The target is acyl-coenzyme A thioesterase 13 from Aculeata: MCKTKFIRSFLDNILKKTNFAQCLQKLQIVSAGNGNCKAELVVSEEHLNIYGLLHGGFTSTLVDAVSTYALLTHEKNNEHKPGVSLNLNITFMKPALSGELITINARTIRVGRTEAFISIDITKNEGKDIIVNGSHIKFIGK

The starting binder is an antibody Fv: VH: QVQLVQSGAEVKKPGSSVKVSCKASGGNFSSSYIHWVRQAPGQGLEWIGRILPRSGRANYNQKFKGRATITADKSTSTAYMELSSLRSEDTAVYYCAREGLRKSDLLDYWGQGTLVTVSS VL: QIQLTQSPSSLSASVGDRVTITCSASSSVSVMYWYQQKPGKAPKAWIYYTSKLESGVPSRFSGSGSGTDYTLTISSLQPEDFATYYCQQVYNNLFTFGGGTKVEIK

Folding the sequences together gives this model.
Amino acid sequence: MCKTKFIRSFLDNILKKTNFAQCLQKLQIVSAGNGNCKAELVVSEEHLNIYGLLHGGFTSTLVDAVSTYALLTHEKNNEHKPGVSLNLNITFMKPALSGELITINARTIRVGRTEAFISIDITKNEGKDIIVNGSHIKFIGK
Amino acid sequence: QVQLVQSGAEVKKPGSSVKVSCKASGGNFSSSYIHWVRQAPGQGLEWIGRILPRSGRANYNQKFKGRATITADKSTSTAYMELSSLRSEDTAVYYCAREGLRKSDLLDYWGQGTLVTVSS
Amino acid sequence: QIQLTQSPSSLSASVGDRVTITCSASSSVSVMYWYQQKPGKAPKAWIYYTSKLESGVPSRFSGSGSGTDYTLTISSLQPEDFATYYCQQVYNNLFTFGGGTKVEIK
Repeated sequence: MCKTKFIRSFLDNILKKTNFAQCLQKLQIVSAGNGNCKAELVVSEEHLNIYGLLHGGFTSTLVDAVSTYALLTHEKNNEHKPGVSLNLNITFMKPALSGELITINARTIRVGRTEAFISIDITKNEGKDIIVNGSHIKFIGK
Repeated sequence: QVQLVQSGAEVKKPGSSVKVSCKASGGNFSSSYIHWVRQAPGQGLEWIGRILPRSGRANYNQKFKGRATITADKSTSTAYMELSSLRSEDTAVYYCAREGLRKSDLLDYWGQGTLVTVSS
Repeated sequence: QIQLTQSPSSLSASVGDRVTITCSASSSVSVMYWYQQKPGKAPKAWIYYTSKLESGVPSRFSGSGSGTDYTLTISSLQPEDFATYYCQQVYNNLFTFGGGTKVEIK
């Protein structure tokens, strides 16, 4: 089931209401639904570390955000709970430079009674280069 | 095809304010930064600030903080720049410019310019 | 705030000449942007991400540089290249332009 418009509205609302999320201003939601979310971003000066490379903390924020959007679209998440993070595991494999298009793909692996498990990859060069592999465990219980 | 059409030339007295409009067509108005840049006669380009319509948030060159206000109206796809407490040195052509979605921080599309003349 | 100093401020050259325009930043920047402006017209985006040519820009133009020092080069000047060229950078979401380099045909 396509939920792309729902996720775009969710992101727009966060951008209006919170200061931290402003780092996601250039994030574009490509598609979302069935526990999945694909997003894109052109790396800009505001996303760089002191070495001129894509900042690891910003990359971690992308992993956190897009995995949460994926979870919001999963059929077993009937209440549309974003959850809270229990674990973020991120392996940084390749750098990215200003001007490069990166693609963030999140896939919900499992939704249990109290926890959800999401897999995330960030790639460049149309998927040929893996920048990040990540996993996110979120609490969705009571 | 992105087009930016600005409001017409204005003549203003010192101490007054001016509000220049920039109507965008084509592309996605909500997701692209709109910039304001001015050029005094015979001088170079000077960045004033920018706004992202999707968030309504603007940021400014420190030189213009307190005098410049940049806004956007998504329903009309129009951005505005208001400059207050005008002085003769504010006489310039004022441009709006828009970033392309795939070329961050590049002012890819420009309006035709609006001449603002400040004279007593 | 980062200042950009362009050199020279103006130059005269003959058709066919190799022209080099420099842009020096007061501290390190990650990329440089370039614009062409003809008299009475709005600027046009010309070079982005230091070395990538905008659509329609002739291949005789090139951009290069890193850190604080950036250049725009015209390998063989043509009559239509008469214009003022501006460099631009962004740092901490603040944009600045160089003072411009006016290229005149001798």

The site spans a helix and loop from target D12 to L27, strand residues Q28, E40 and V42, and a neighbouring patch around S44, E45, S98 and G99. The heavy chain covers most of it, while the light chain meets the E45 and G99 side. Residues are numbered sequentially along each chain, not by an antibody convention. Every structure and binding outcome here is a computational prediction, not a measurement.

The first step changes S to L at heavy-chain position 104, in CDR-H3, where the serine rests against target V42 and hydrogen-bonds to S44. This is predicted to diminish binding sharply, and the serine stays. The variant cannot be placed reliably on the target, so it has no contacts to inspect, but leucine is plausibly too large for the space.

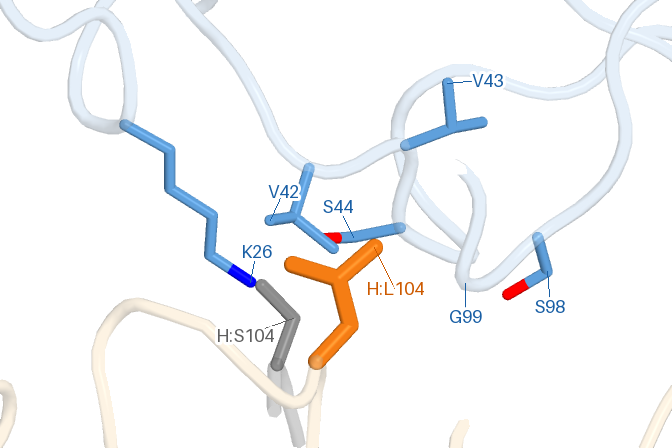
S to L at heavy-chain position 104, laid onto the earlier design's pose, with the old side chain gray, the new one orange and target residues, including V42 and S44, blue. Throughout, dashed lines are the polar contacts of just the one model drawn; the text goes by what most predictions agree on, which may be fewer bonds.

Back on the starting design, the next change is R to S at heavy-chain position 57. This CDR-H2 arginine hydrogen-bonds to target N19 and Q22 and lies along Q22. The variant is expected to be a much weaker binder and is set aside. No dependable complex emerges, perhaps because serine is too short to reach the arginine's partners.

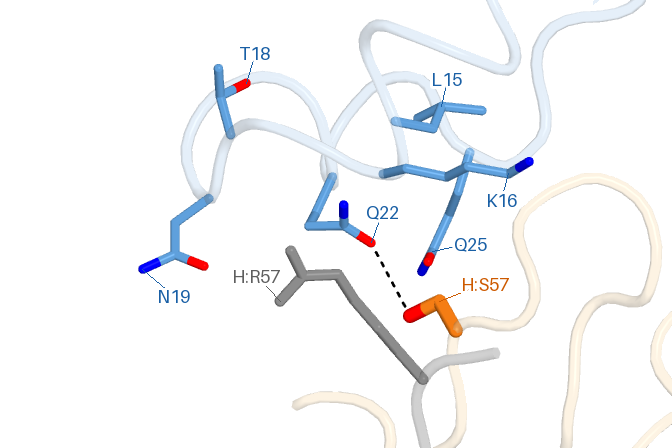
R to S at heavy-chain position 57, near target N19 and Q22.

Two heavy-chain changes then come together: R to L at position 57 and S to A at position 104. The old residues contact target N19 and Q22, and V42 and S44, respectively. The pair is predicted to diminish binding relative to the start. The leucine still touches Q22 and the alanine sits against V42 and S44, but the hydrogen bonds are gone at both positions. That loss is a likely cause, though this step cannot say which position pays for it.

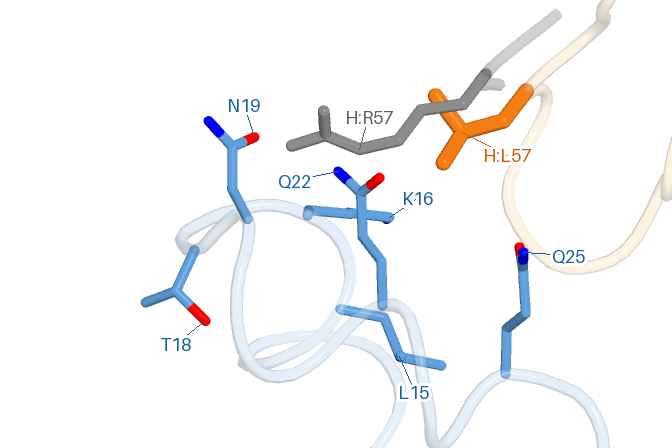
R to L at heavy-chain position 57, with target N19 and Q22.

Another pairing at those same target contacts is R to N at heavy-chain position 57 with S to L at heavy-chain position 104. A far weaker binder than the start is expected, and its position on the target is uncertain. Asparagine is polar but lacks arginine's reach and charge. However, the leucine alone already brings a large predicted loss, so little can be concluded about the asparagine.

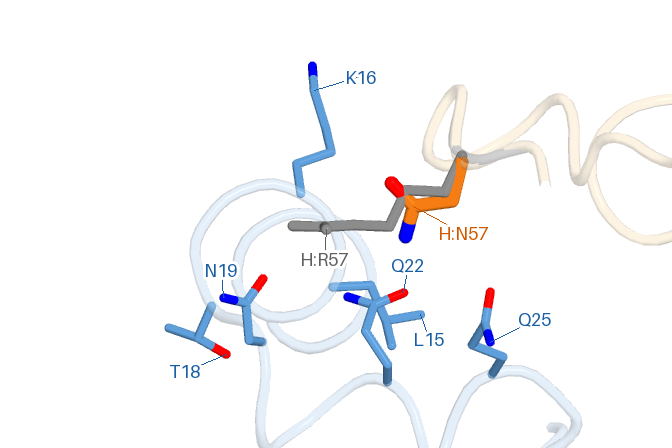
R to N at heavy-chain position 57, laid onto the earlier design's pose beside target N19 and Q22.

The next step combines S to G at heavy-chain position 55 with V to I at light-chain position 31. The serine only grazes target L15, and the valine just reaches target S98. Together the changes are predicted to diminish binding greatly, leaving the start as the best design so far. There is no trustworthy model of the complex, and such faint original contacts do not explain the loss. Glycine might loosen CDR-H2, or isoleucine might crowd its neighbours.

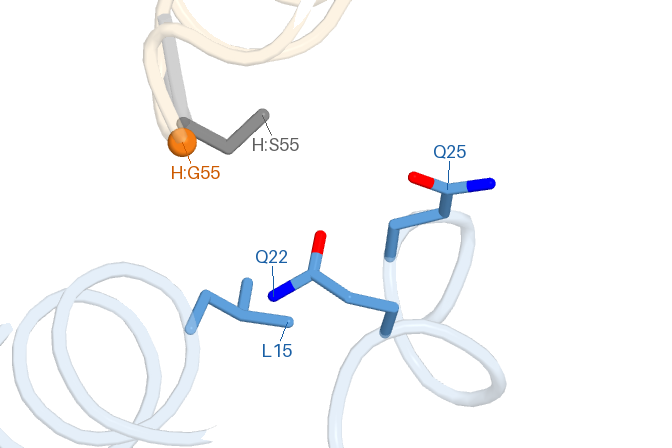
S to G at heavy-chain position 55, with target L15, Q22 and Q25.

In CDR-H1, Y to S at heavy-chain position 33 replaces a tyrosine that hydrogen-bonds to target Q25 and leans on K26. Predicted binding is about the same, and the change is not carried forward. The serine makes no lasting contact with the target, which suggests that the tyrosine's interactions, taken together, bring little net benefit.

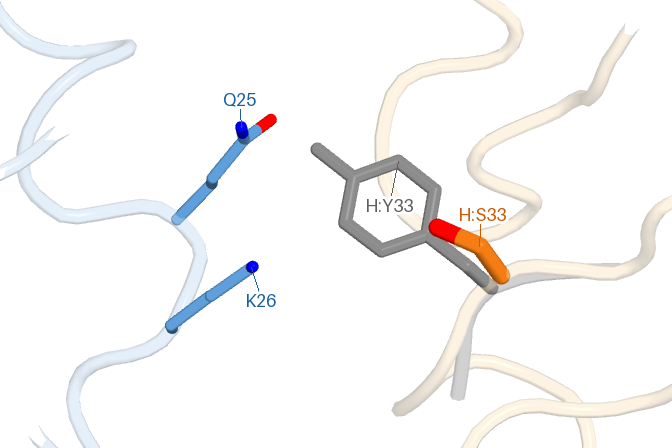
Y to S at heavy-chain position 33, beside target Q25 and K26.

Next comes V to N at light-chain position 31, the CDR-L1 residue that brushes target S98. The change is predicted to boost binding, and this variant becomes the best design so far. The asparagine hydrogen-bonds to S98. An amide probably suits this polar edge of the site better than a hydrocarbon side chain that can offer the serine no partner.

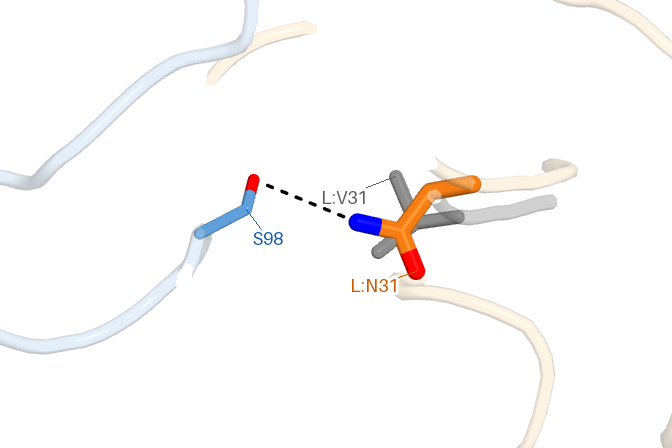
V to N at light-chain position 31, beside target S98.

With light-chain N31 carried forward, the following step changes Y to T at light-chain position 33 and Y to D at light-chain position 91. The first tyrosine has no persistent target contact, and the second only skims target E45. The result is expected to be a much weaker binder, with no well-defined placement on the target. Aspartate could repel E45, or removing the aromatic rings could undermine the binding loops, and the two effects cannot be separated here.

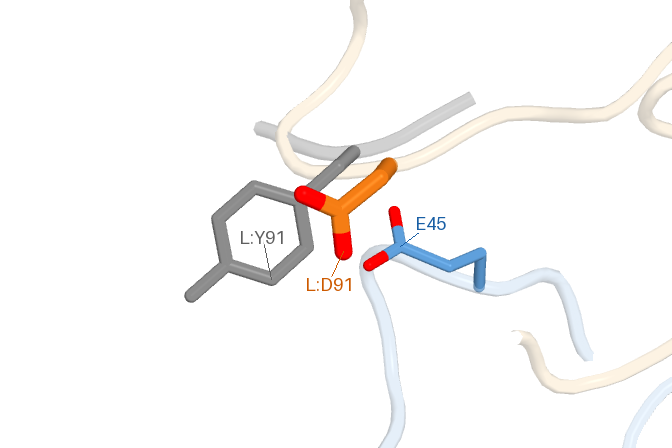
Y to D at light-chain position 91, near target E45.

On the same background, S to Y at heavy-chain position 31 is paired with D to T at heavy-chain position 105. The serine hydrogen-bonds to target Q28, while the aspartate forms a salt bridge with target K26 and a hydrogen bond to the backbone of E45. These changes are predicted to diminish binding severely and are dropped. No reliable complex is available to show why. Threonine cannot replace the charge facing K26, and tyrosine may not fit beside Q28, so either could be responsible.

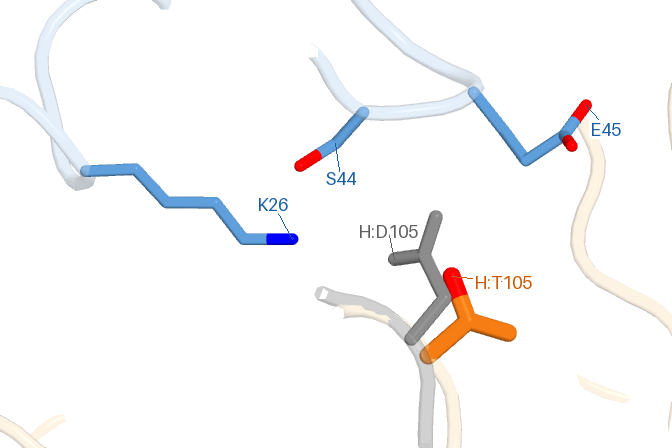
D to T at heavy-chain position 105, with target K26, S44 and E45.

The next step changes L to I at heavy-chain position 52 and S to D at light-chain position 30. The leucine lies against target Q25, and the serine makes glancing contact with target E45 and L48. This variant is expected to be a weaker binder than the best design so far. The isoleucine keeps the Q25 contact, while the aspartate settles against L48 with its negative charge close to E45. Elsewhere, heavy-chain L101 gains contact with target K26 and Q28, but hydrogen bonds are lost from heavy-chain S31 to Q28 and from heavy-chain R57 to the target K16 backbone. Charge repulsion and a small shift of the interface are plausible causes, though neither change is tested alone.

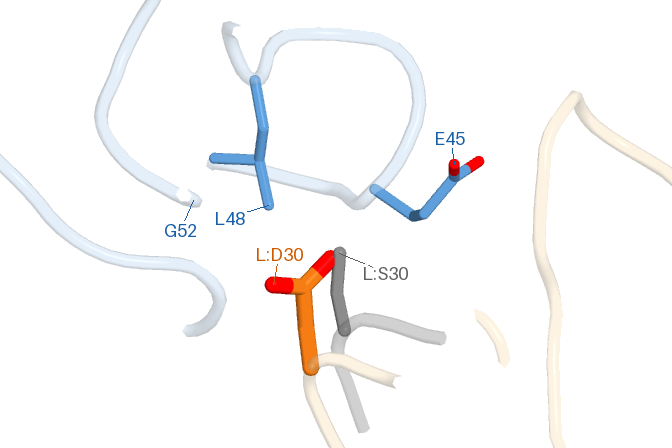
S to D at light-chain position 30, with target E45, L48 and G52.

In CDR-H3, L to I at heavy-chain position 101 alters a residue in marginal contact with target Q28 and V42. Binding is predicted to be essentially unchanged, so the leucine stays. The isoleucine sits more definitely against Q28, but that contact apparently adds little on its own.

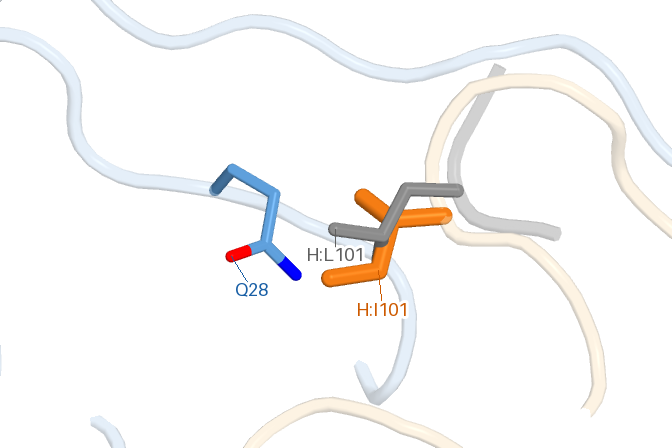
L to I at heavy-chain position 101, beside target Q28.

Further along that loop, S to E at heavy-chain position 104 replaces the serine that, in the best design so far, touches and hydrogen-bonds to target S44. The expectation is a far weaker binder, and the variant finds no convincing fit to the target. Glutamate and leucine differ greatly in chemistry yet fare alike here, which points to size as the shared problem. The nearby target E45 may also disfavor another acid.

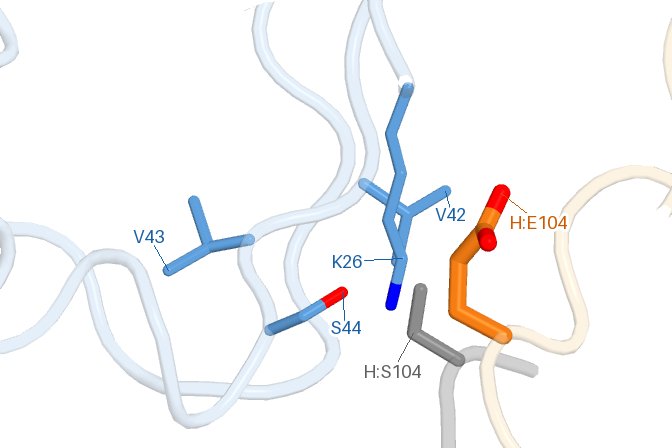
S to E at heavy-chain position 104, with target K26, V42, V43 and S44.

The following change is Y to F at heavy-chain position 33, where the tyrosine lies against target Q25 and K26 and hydrogen-bonds to Q25. It is predicted to boost binding substantially, and it joins light-chain N31 in the best design so far. Phenylalanine keeps the packing against both residues without the hydrogen bond. One reading is that the ring helps while the hydroxyl costs more, in lost water or constrained geometry, than its bond returns. That would also fit the neutral serine result, since serine gives up the benefit and the cost together.

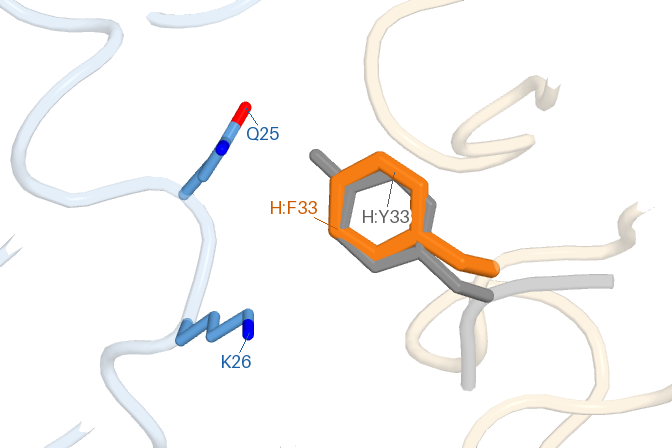
Y to F at heavy-chain position 33, beside target Q25 and K26.

On this new background, L to I at heavy-chain position 101 comes with S to A at heavy-chain position 104. The leucine lightly touches target Q28 and V42, and the serine contacts and hydrogen-bonds to target S44. A stronger binder is expected, and both changes are kept. The isoleucine rests on Q28 and the alanine on S44, while heavy-chain R102 loses its contact with the target's own L101. The hydrogen bond to S44 thus looks dispensable. Since the isoleucine alone is neutral on the earlier background, the gain may come from the alanine or from the combination, but the alanine is never tested by itself.

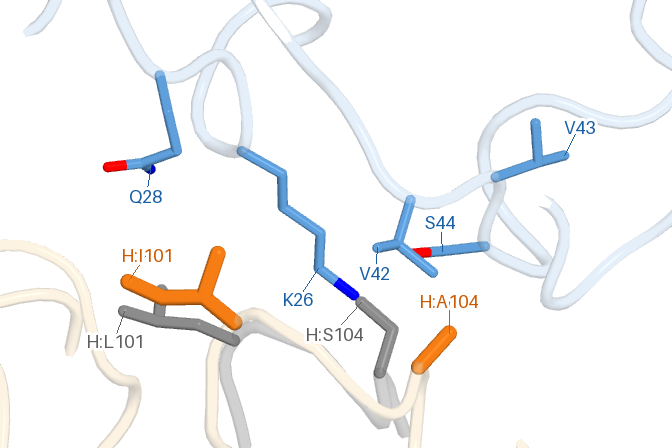
S to A at heavy-chain position 104 and L to I at heavy-chain position 101, with target Q28, V42 and S44.

Then comes Y to F at light-chain position 91, where the tyrosine is only just in contact with target E45. Predicted binding holds about level, and the tyrosine is retained. Phenylalanine touches E45 just as lightly, so this hydroxyl seems to matter little.

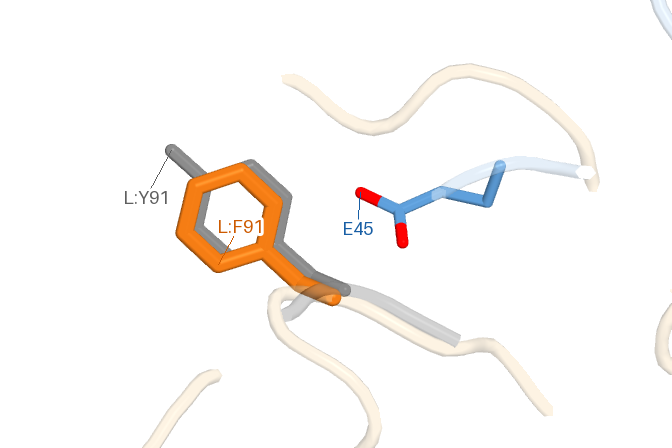
Y to F at light-chain position 91, near target E45.

Another step pairs F to Y at heavy-chain position 33 with R to L at heavy-chain position 57. The phenylalanine lies against target Q25 and K26. The arginine runs along target Q22 and hydrogen-bonds to N19 and the backbone of L15, K16 and T18. The pair is predicted to diminish binding markedly and is not kept. Tyrosine regains its bond to Q25, while leucine keeps only the Q22 contact. Both probably contribute, since the first reverses a favorable change and the second removes hydrogen-bond donors well suited to the backbone carbonyls at a helix end.

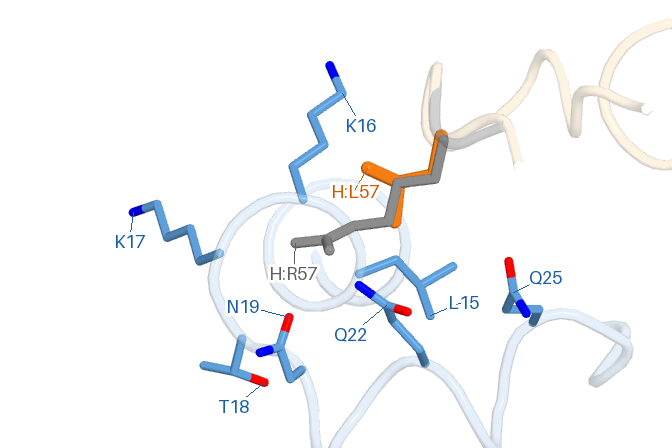
R to L at heavy-chain position 57, with target L15, K16, T18, N19 and Q22.

The best design overall carries V to N at light-chain position 31 and three heavy-chain changes: Y to F at position 33, L to I at position 101 and S to A at position 104. It is expected to be a much stronger binder than the start, and its interface is modelled with confidence.

Its sequence is: VH: QVQLVQSGAEVKKPGSSVKVSCKASGGNFSSSFIHWVRQAPGQGLEWIGRILPRSGRANYNQKFKGRATITADKSTSTAYMELSSLRSEDTAVYYCAREGIRKADLLDYWGQGTLVTVSS VL: QIQLTQSPSSLSASVGDRVTITCSASSSVSNMYWYQQKPGKAPKAWIYYTSKLESGVPSRFSGSGSGTDYTLTISSLQPEDFATYYCQQVYNNLFTFGGGTKVEIK

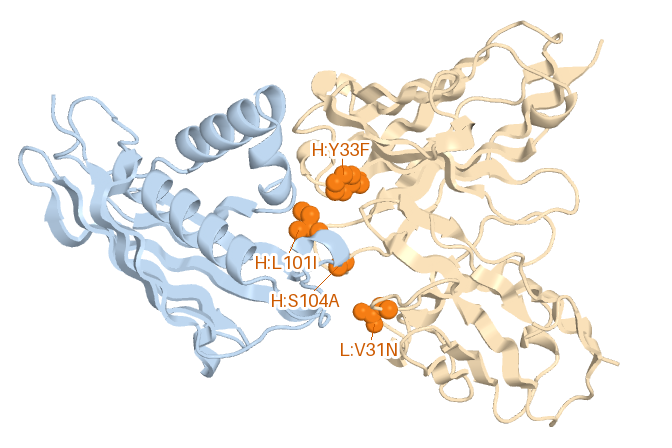
The whole final complex, with the target pale blue, the binder pale orange and the side chains that differ from the start as orange spheres.

For this target, the predictions favor an interface carried mainly by the heavy chain. Heavy-chain position 57 prefers arginine, which reaches the target backbone from L15 to T18 as well as N19, and every variant replacing it is predicted to be weaker. Heavy-chain position 33 does best with an aromatic ring lacking a hydroxyl, laid against target Q25 and K26. Heavy-chain position 104 needs a small side chain beside target S44, with alanine favored when heavy-chain position 101 is isoleucine.

Around these, heavy-chain E99 and D105 pair with target K26, heavy-chain R54 with target D12, and heavy-chain R102 with target E40, while heavy-chain S31 hydrogen-bonds to target Q28. These look worth keeping, although none is tested alone. In the light chain, Y49 meets target G99, and V90 and N92 meet target E45. Asparagine is favored at light-chain position 31, though its bond to target S98 is not evident in the final model.

The predictions argue against long or bulky side chains at heavy-chain position 104 and against shortening heavy-chain R57. More tentatively, because the evidence comes from paired changes, they disfavor removing the heavy-chain aspartate that faces target K26 or adding light-chain acids near target E45.